Biochemist: The target is an antibiotic biosynthesis monooxygenase from Chloroflexota, possibly one domain of it, and the binder is a minibinder of 72 residues.
Target sequence: MFVVCNRVSIHPDHAPQFEAMFMSRAHKVDQMPGFVSFQLLKPMKASDGYVVMVTWESKEHYHAWLKSESFHQGHSRTGSLPEGTMTSPQTIELYELLEHTRAEVS
Starting binder: SERERVLREIERLRRFYSMLTDLMSGQPPQADVPAEEAEQIKQAFGVEELMDNPAVLRRRIDELEAEYRALQ

Here is the predicted structure of the unmutated complex.
Amino acid sequence: MFVVCNRVSIHPDHAPQFEAMFMSRAHKVDQMPGFVSFQLLKPMKASDGYVVMVTWESKEHYHAWLKSESFHQGHSRTGSLPEGTMTSPQTIELYELLEHTRAEVS
Amino acid sequence: SERERVLREIERLRRFYSMLTDLMSGQPPQADVPAEEAEQIKQAFGVEELMDNPAVLRRRIDELEAEYRALQ
């Protein structure tokens, strides 16, 4: 499996608006072939950033997603976050998932 | 001026970087990037490179920001 992490530094005054945007948005990515999971991680320390994490069955599925959304058309959004919401540039990290152990559900 | 050209390039690349990073993390983009700007940037950096190593674009923006600070 293939994992994409987007690390986002959020100004505390804008954190509620940022979180609400994620929880209320249409999750188009959820319908894509090879989508596994989407997770939003809130930092426990103010010095850490939020993490937006998307897991794919393969790198090829991730590439297909990007080609379907980003490289062919511009997009309109229903709203934008206030200026100054992000306190530093976003950082993207790409991972191959080597181990995934889950609790058994009976 | 040169300073103004550098600033416009920084703003152009920042818009695309914001769009790209949102999309890479499954998000609708915050920035609206004109199709012509997007196509020019994809040609300059390469589509596969941008998808697999967006840091190359981040580094170019950082270089231009340093250049802008050095100009009068």
What does the site look like?

Structural biologist: It has a nonpolar side and a charged one. The target offers Ile92, Leu94, Leu66 and Phe71 as greasy surface, with Lys59, His63, Lys67 and Glu69 close by. The binder's helix 1 runs across Asn6, Gln90 and Ile92, its helices 2 and 3 meet Phe71 and the Lys59–Lys67 helix, and a loop between helices 1 and 2 reaches Phe22 and Arg25. Everything here is computed: a structure prediction model's view of the interface, not a laboratory assay, decides whether a step counts as better or worse.

Biochemist: The first step is Q27D + R58F. In the binder's loop, Gln27 packs against target Phe22 and Arg25 and hydrogen-bonds to Arg25; in helix 4, Arg58 packs on Pro89. What happens?

Structural biologist: Computed binding goes down sharply, and the baseline stays as it is. The model no longer places the binder with confidence, so there are no new contacts to read. An acid near Arg25 looks reasonable on charge alone, so the failure remains unexplained.

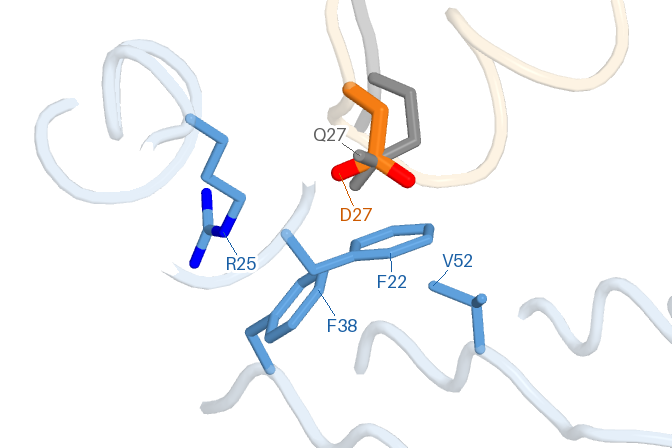
Close-up of Q27D, with the old side chain gray, the new one orange, and target residues Phe22, Arg25, Phe38 and Val52 blue. The close-ups each come from a single predicted structure, whose polar contacts are dashed; the discussion ignores those that don't recur across predictions.

Biochemist: Next is T21A + V47M. Thr21, in helix 1, hydrogen-bonds to target Gln90 and packs on Gln90 and Ile92. Val47, in helix 3, packs on Phe71.

Structural biologist: Computed binding goes up, and both mutations join the baseline. Ala21 gives up the side-chain hydrogen bond to Gln90 but keeps the packing, while Met47 covers Phe71 and adds His72. The longer nonpolar side chain probably suits Phe71, though the two mutations share the credit.

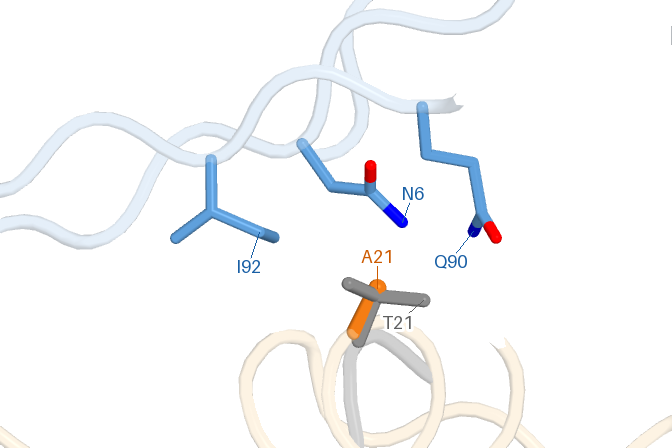
Close-up of T21A beside target residues Asn6, Gln90 and Ile92.

Biochemist: On that baseline, M24A + S25G. Both sit in helix 1: Met24 packs on target Tyr62, Leu66, Ile92 and Leu94, and Ser25 hydrogen-bonds to Asn6 and packs on Asn6 and Val52.

Structural biologist: Computed binding drops a long way, so neither is kept. The model again finds no placement it trusts. Both mutations trim side chains that touch the target, but without a reliable complex the contacts can't say which one matters, or why.

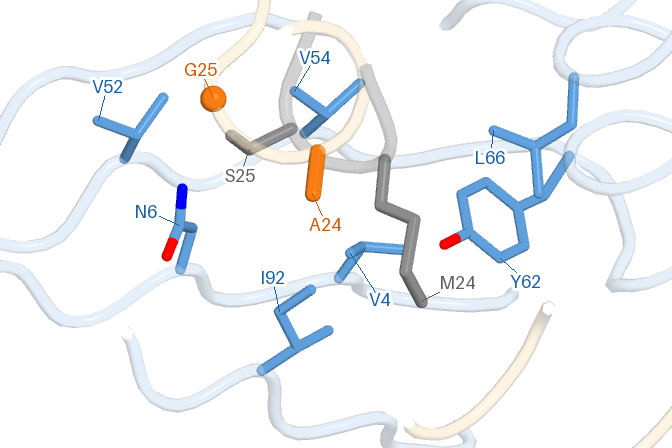
Close-up of M24A + S25G, with target residues including Asn6, Val52, Tyr62, Leu66 and Ile92.

Biochemist: Then G26R + M47Y. Gly26, at the start of the loop, makes only faint contact with the target, whereas Met47 packs on Phe71 and His72.

Structural biologist: Computed binding goes down, and the baseline holds. Arg26 reaches target Phe35, Val54, Trp56 and Trp65. Tyr47 hydrogen-bonds to the backbone of Leu66 and packs there, but leaves Phe71 and His72. One plausible reason is that a charged arginine is poorly suited to such a nonpolar patch; the pair doesn't separate that from the change at 47.

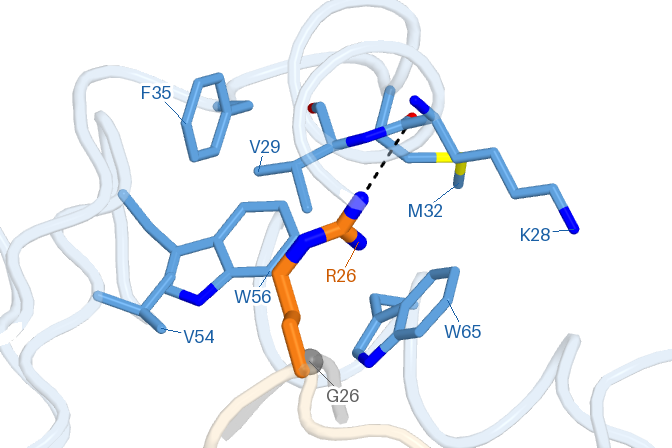
Close-up of G26R, with target residues including Phe35, Val54, Trp56 and Trp65.

Biochemist: M24A returns, now as M24A + K42F. Lys42, in helix 2, packs on target Phe71 and His72 and hydrogen-bonds to the backbone of His72.

Structural biologist: This time computed binding goes up, and both mutations are carried forward. Ala24 only grazes Val4, Tyr62, Leu66 and Ile92. Phe42 swaps the hydrogen bond for packing on Ser70 and Phe71, and Ala35 and Glu39 now pack on Phe71 too. An aromatic ring is a natural partner for Phe71, which may be what helps, but the pair is judged together.

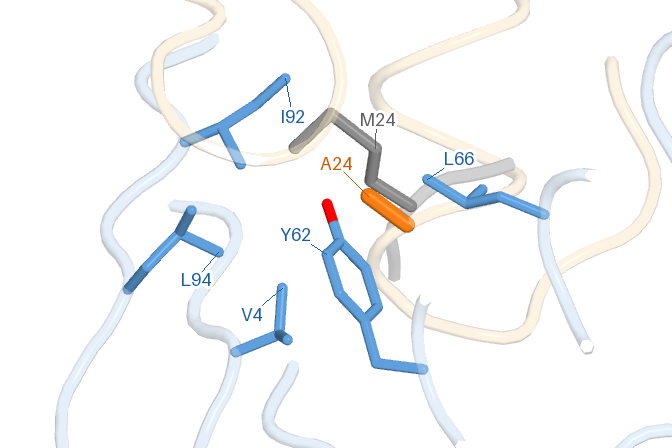
Close-up of M24A, with target residues Val4, Tyr62, Leu66, Ile92 and Leu94.

Biochemist: Back to the loop with Q30N + D32G. Gln30 hydrogen-bonds to the backbone of target Gly79 and Leu81, and Asp32 hydrogen-bonds to His75.

Structural biologist: Computed binding barely moves, and the baseline is unchanged. Asn30 shifts to Arg77 and Ser80, with a hydrogen bond from its own backbone to Ser76, while Gly32 scarcely meets Ser76. Polar contacts here seem to be exchanged at little net cost.

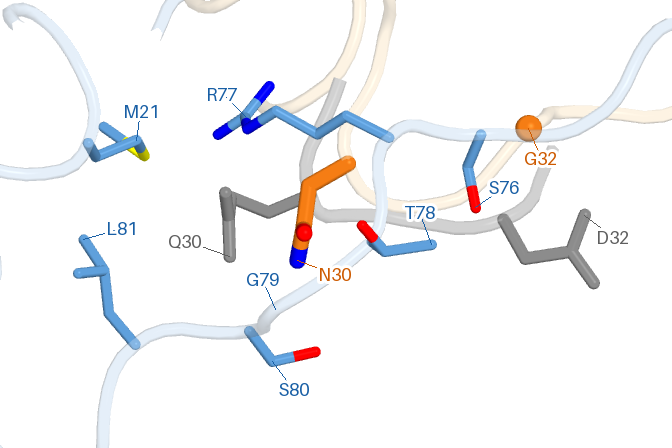
Close-up of Q30N + D32G, with target residues including Ser76, Arg77, Gly79 and Leu81.

Biochemist: What about P28R + E39S? Pro28, in the loop, brushes target Arg25; Glu39, in helix 2, packs on Phe71.

Structural biologist: Again there is no real change in computed binding, and neither mutation is adopted. Arg28 forms a salt bridge with target Glu69, as opposite charges allow, while Ser39 nearly lets go of Phe71. The gain and the loss may offset each other.

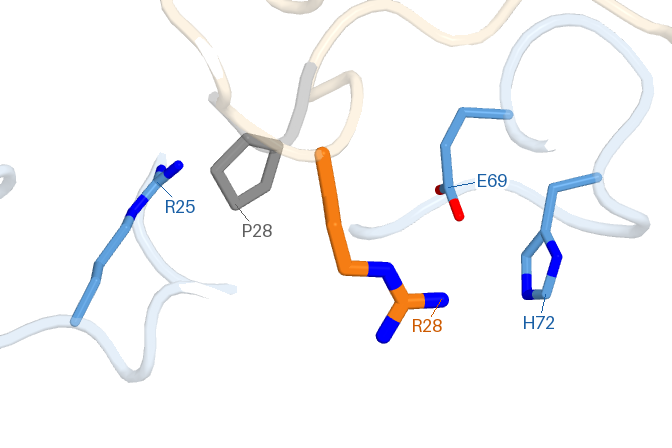
Close-up of P28R, with target residues Arg25, Glu69 and His72.

Biochemist: A21Y + L23R goes back to helix 1. Ala21 packs on target Gln90 and Ile92, and its backbone hydrogen-bonds to Asn6. Leu23 packs on Glu69, with its backbone bonded to Trp65.

Structural biologist: Computed binding falls steeply, and the baseline stays. Arg23 gains a salt bridge with Glu69, yet that doesn't rescue the design. Tyr21 keeps Ile92 but loses Asn6 and Gln90, perhaps because so large a side chain doesn't fit where alanine did.

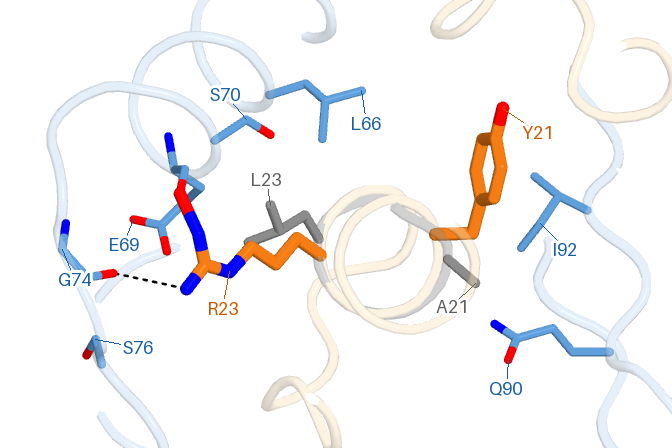
Close-up of A21Y + L23R, with target residues including Glu69, Gln90 and Ile92.

Biochemist: Four at once: Y17F + S25G + E48D + A55S. Tyr17, in helix 1, hydrogen-bonds to the backbone of target Gln90 and packs on Gln90 and Ile92. Ser25 still holds Asn6 and Val52, Glu48 in helix 3 grazes His63, and Ala55 in helix 4 has no steady contact.

Structural biologist: Computed binding rises, and all four enter the baseline. Phe17 loses the hydrogen bond but keeps its packing. Gly25 only skims Asn6, Phe38, Val52 and Val54, and positions 48 and 55 stay much as they were. The contacts don't explain the gain, and no single mutation can claim it. The baseline now holds Ala24 and Gly25 together, the pair that failed earlier, so context matters.

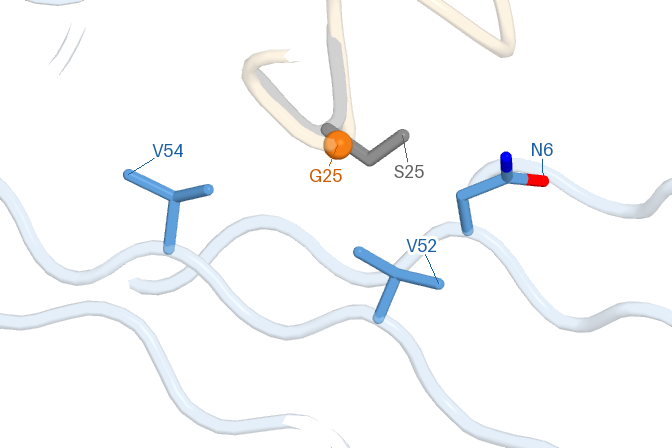
Close-up of S25G, with target residues Asn6, Val52 and Val54.

Biochemist: Another foursome: F17V + A24R + Q27D + P54Q. Phe17 packs on target Gln90 and Ile92, Ala24 on Ile92, Gln27 on Phe22, and Pro54, in helix 4, on Ile92 and Leu94.

Structural biologist: Computed binding collapses, and none is kept. The model offers no dependable placement. Arginine and glutamine both put polar groups near nonpolar Ile92, a likely handicap, but four simultaneous mutations can't be untangled.

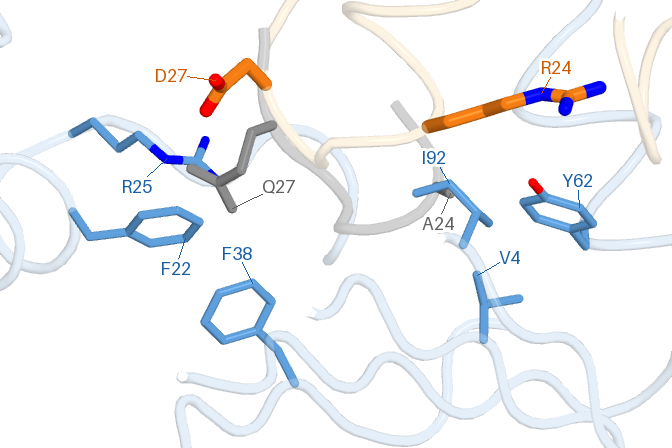
Close-up of A24R + Q27D, with target residues including Phe22, Arg25, Tyr62 and Ile92.

Biochemist: Now a nonpolar set, A21I + L23I + F42I + M47F. Phe42 packs on target Ser70 and Phe71, Met47 on Lys67 and Phe71, and Leu23 on Leu66 and Glu69.

Structural biologist: Computed binding is far lower, and the baseline survives. Most contacts at the four sites persist: Ile21 keeps Asn6, Gln90 and Ile92, Ile23 adds Trp65, and Phe47 adds Ser70. Ile42, however, loses Ser70, and nearby Phe17 loses Gln90 and Ile92. Extra bulk at 21 may crowd Phe17, though this is only a guess.

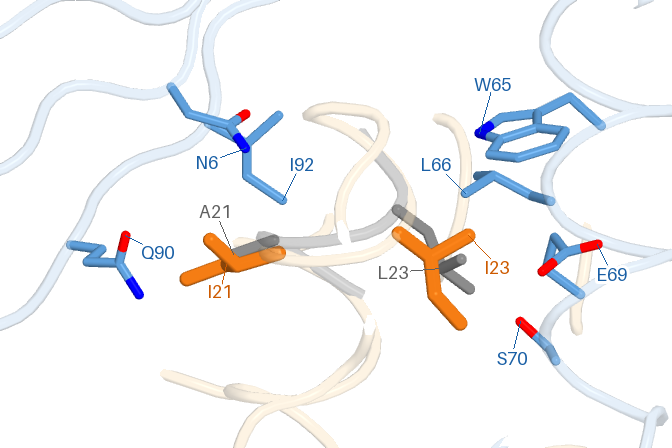
Close-up of A21I + L23I, with target residues including Asn6, Trp65, Leu66, Gln90 and Ile92.

Biochemist: F17V + G25V tests helix 1 again, with Phe17 on Gln90 and Ile92 and Gly25 lightly touching the strands.

Structural biologist: Computed binding goes down, and the baseline remains. Val25 gains packing on target Val4, Cys5, Asn6, Val52 and Val54, but Val17 hardly reaches Gln90 or Ile92. The smaller side chain at 17 probably covers too little, and the added contacts at 25 don't make up for it.

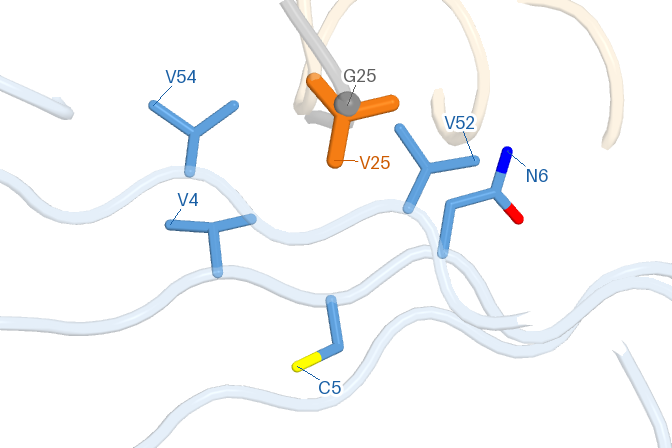
Close-up of G25V, with target residues Val4, Cys5, Asn6, Val52 and Val54.

Biochemist: D22N + M51S comes next. Asp22, in helix 1, hydrogen-bonds to target Gln90; Met51, in helix 3, packs on His63, Leu66 and Lys67.

Structural biologist: Computed binding goes down by a large margin, and neither is taken up. Asn22 keeps its bond to Gln90, but Ser51 retains only His63. A small polar side chain can't cover what methionine did, which makes position 51 the likelier culprit, not a proven one.

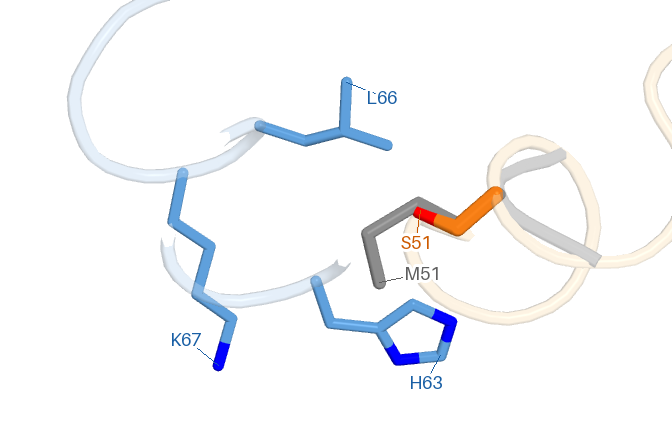
Close-up of M51S, with target residues His63, Leu66 and Lys67.

Biochemist: And A35W + M51V, which keeps position 51 nonpolar? Ala35, in helix 2, packs on target Phe71.

Structural biologist: Computed binding still goes down, though less drastically, and the baseline stands. Trp35 holds Phe71 and adds Gln73, while Val51 keeps His63 and Leu66 but loses Lys67. Valine's shorter reach may be part of the cost.

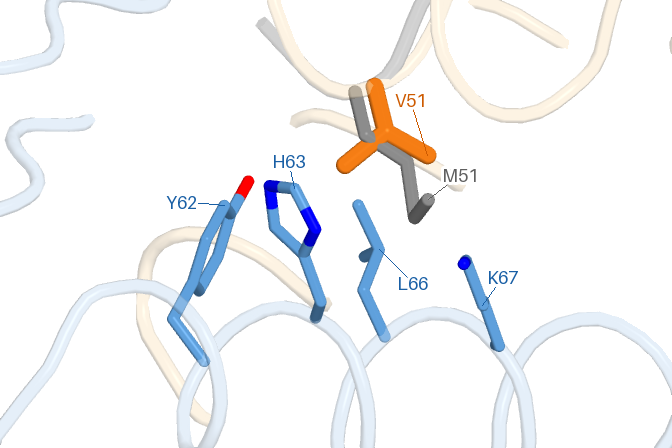
Close-up of M51V, with target residues Tyr62, His63, Leu66 and Lys67.

Biochemist: Then G25Y + F42N, a large ring for glycine in helix 1 and a polar group for Phe42 in helix 2.

Structural biologist: Computed binding plunges, and both are dropped. Tyr25 packs on target Asn6, Val8, Phe22 and Val52 and hydrogen-bonds to Gln90, but Asn42 makes no steady contact at all. Small, polar asparagine is a poor stand-in for phenylalanine beside Phe71, which may outweigh everything gained at 25.

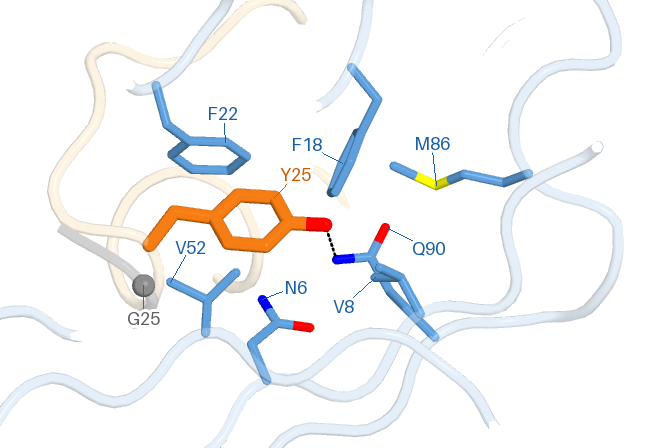
Close-up of G25Y, with target residues including Asn6, Val8, Phe22, Val52 and Gln90.

Biochemist: F42Y + P54L keeps the ring at 42. Pro54 packs on target Ile92 and Leu94.

Structural biologist: Computed binding goes down, and the baseline is kept. Tyr42 holds Ser70 and Phe71 and even adds a hydrogen bond to Ser70. Leu54 merely grazes Ile92 and loses Leu94, and Phe17 also slips off Ile92. The weaker nonpolar contact around Ile92 is a possible reason.

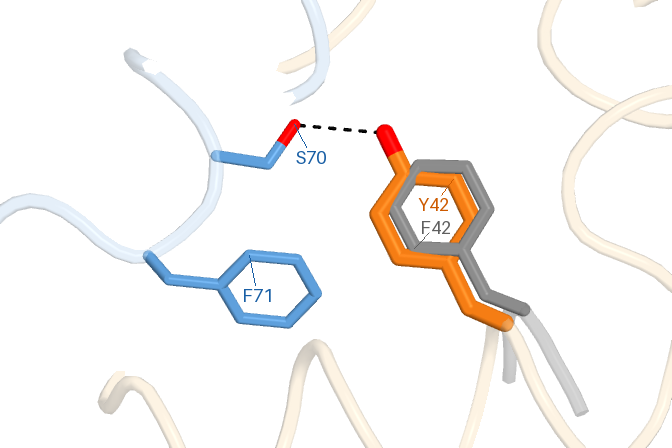
Close-up of F42Y, with target residues Ser70 and Phe71.

Biochemist: P29Y + M51D puts a ring in the loop, where Pro29 skims target Ser76, and an acid in helix 3.

Structural biologist: Computed binding falls heavily, and the baseline doesn't change. Tyr29 hydrogen-bonds to the backbone of Ser70. Asp51 engages Lys59 and His63 but abandons Leu66 and Lys67, and Ala38, Phe42 and Met47 all lose Phe71. A charged side chain probably can't replace methionine's nonpolar cover.

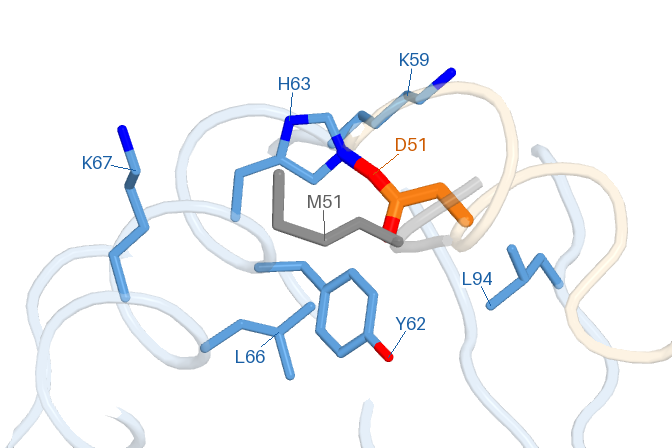
Close-up of M51D, with target residues including Lys59, His63, Leu66 and Lys67.

Biochemist: So which design comes out on top?

Structural biologist: The baseline from the Y17F + S25G + E48D + A55S step, which also carries T21A, V47M, M24A and K42F. Its computed binding is far above the starting design's, with a confidently predicted interface; whether it binds in reality is unknown.
Final binder: SERERVLREIERLRRFFSMLADLAGGQPPQADVPAEEAEQIFQAFGMDELMDNPSVLRRRIDELEAEYRALQ

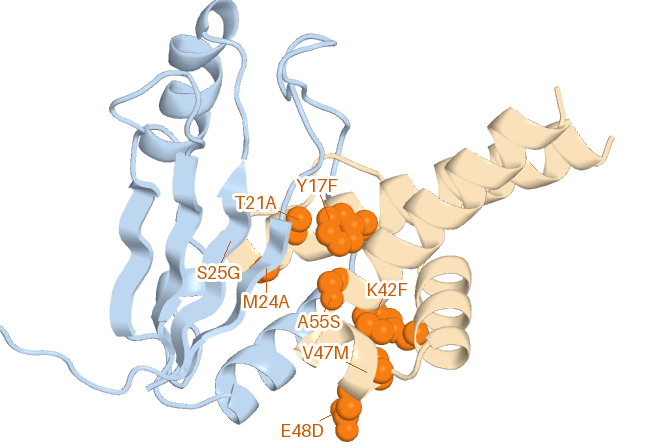
The whole final complex, target pale blue and binder pale orange, with the side chains that differ from the start shown as orange spheres.

Biochemist: What does this target want from a binder?

Structural biologist: The predictions favor nonpolar side chains at a few key positions. Around target Phe71, they favor phenylalanine at 42 and methionine at 47; isoleucine, asparagine and tyrosine at 42 all came with losses. Methionine at 51 should cover His63, Leu66 and Lys67, since serine, valine and aspartate each accompanied a drop. Near Gln90 and Ile92, they favor an aromatic at 17, a small residue at 21 and proline at 54.

Biochemist: And what should be avoided?

Structural biologist: Avoid bulk at 21, and polar or charged replacements at 42 and 51. Don't count on new contacts alone: larger side chains at 25 gained plenty in designs that still fell, and so did the salt bridge from Arg23. Keep Gln27, since both designs with aspartate there failed, for no clear reason. The loop around 28 to 32 looks more forgiving, as two sets of changes touching it made little difference. Nearly all of this comes from mutations made together, so each position is a strong suggestion, best tested one change at a time.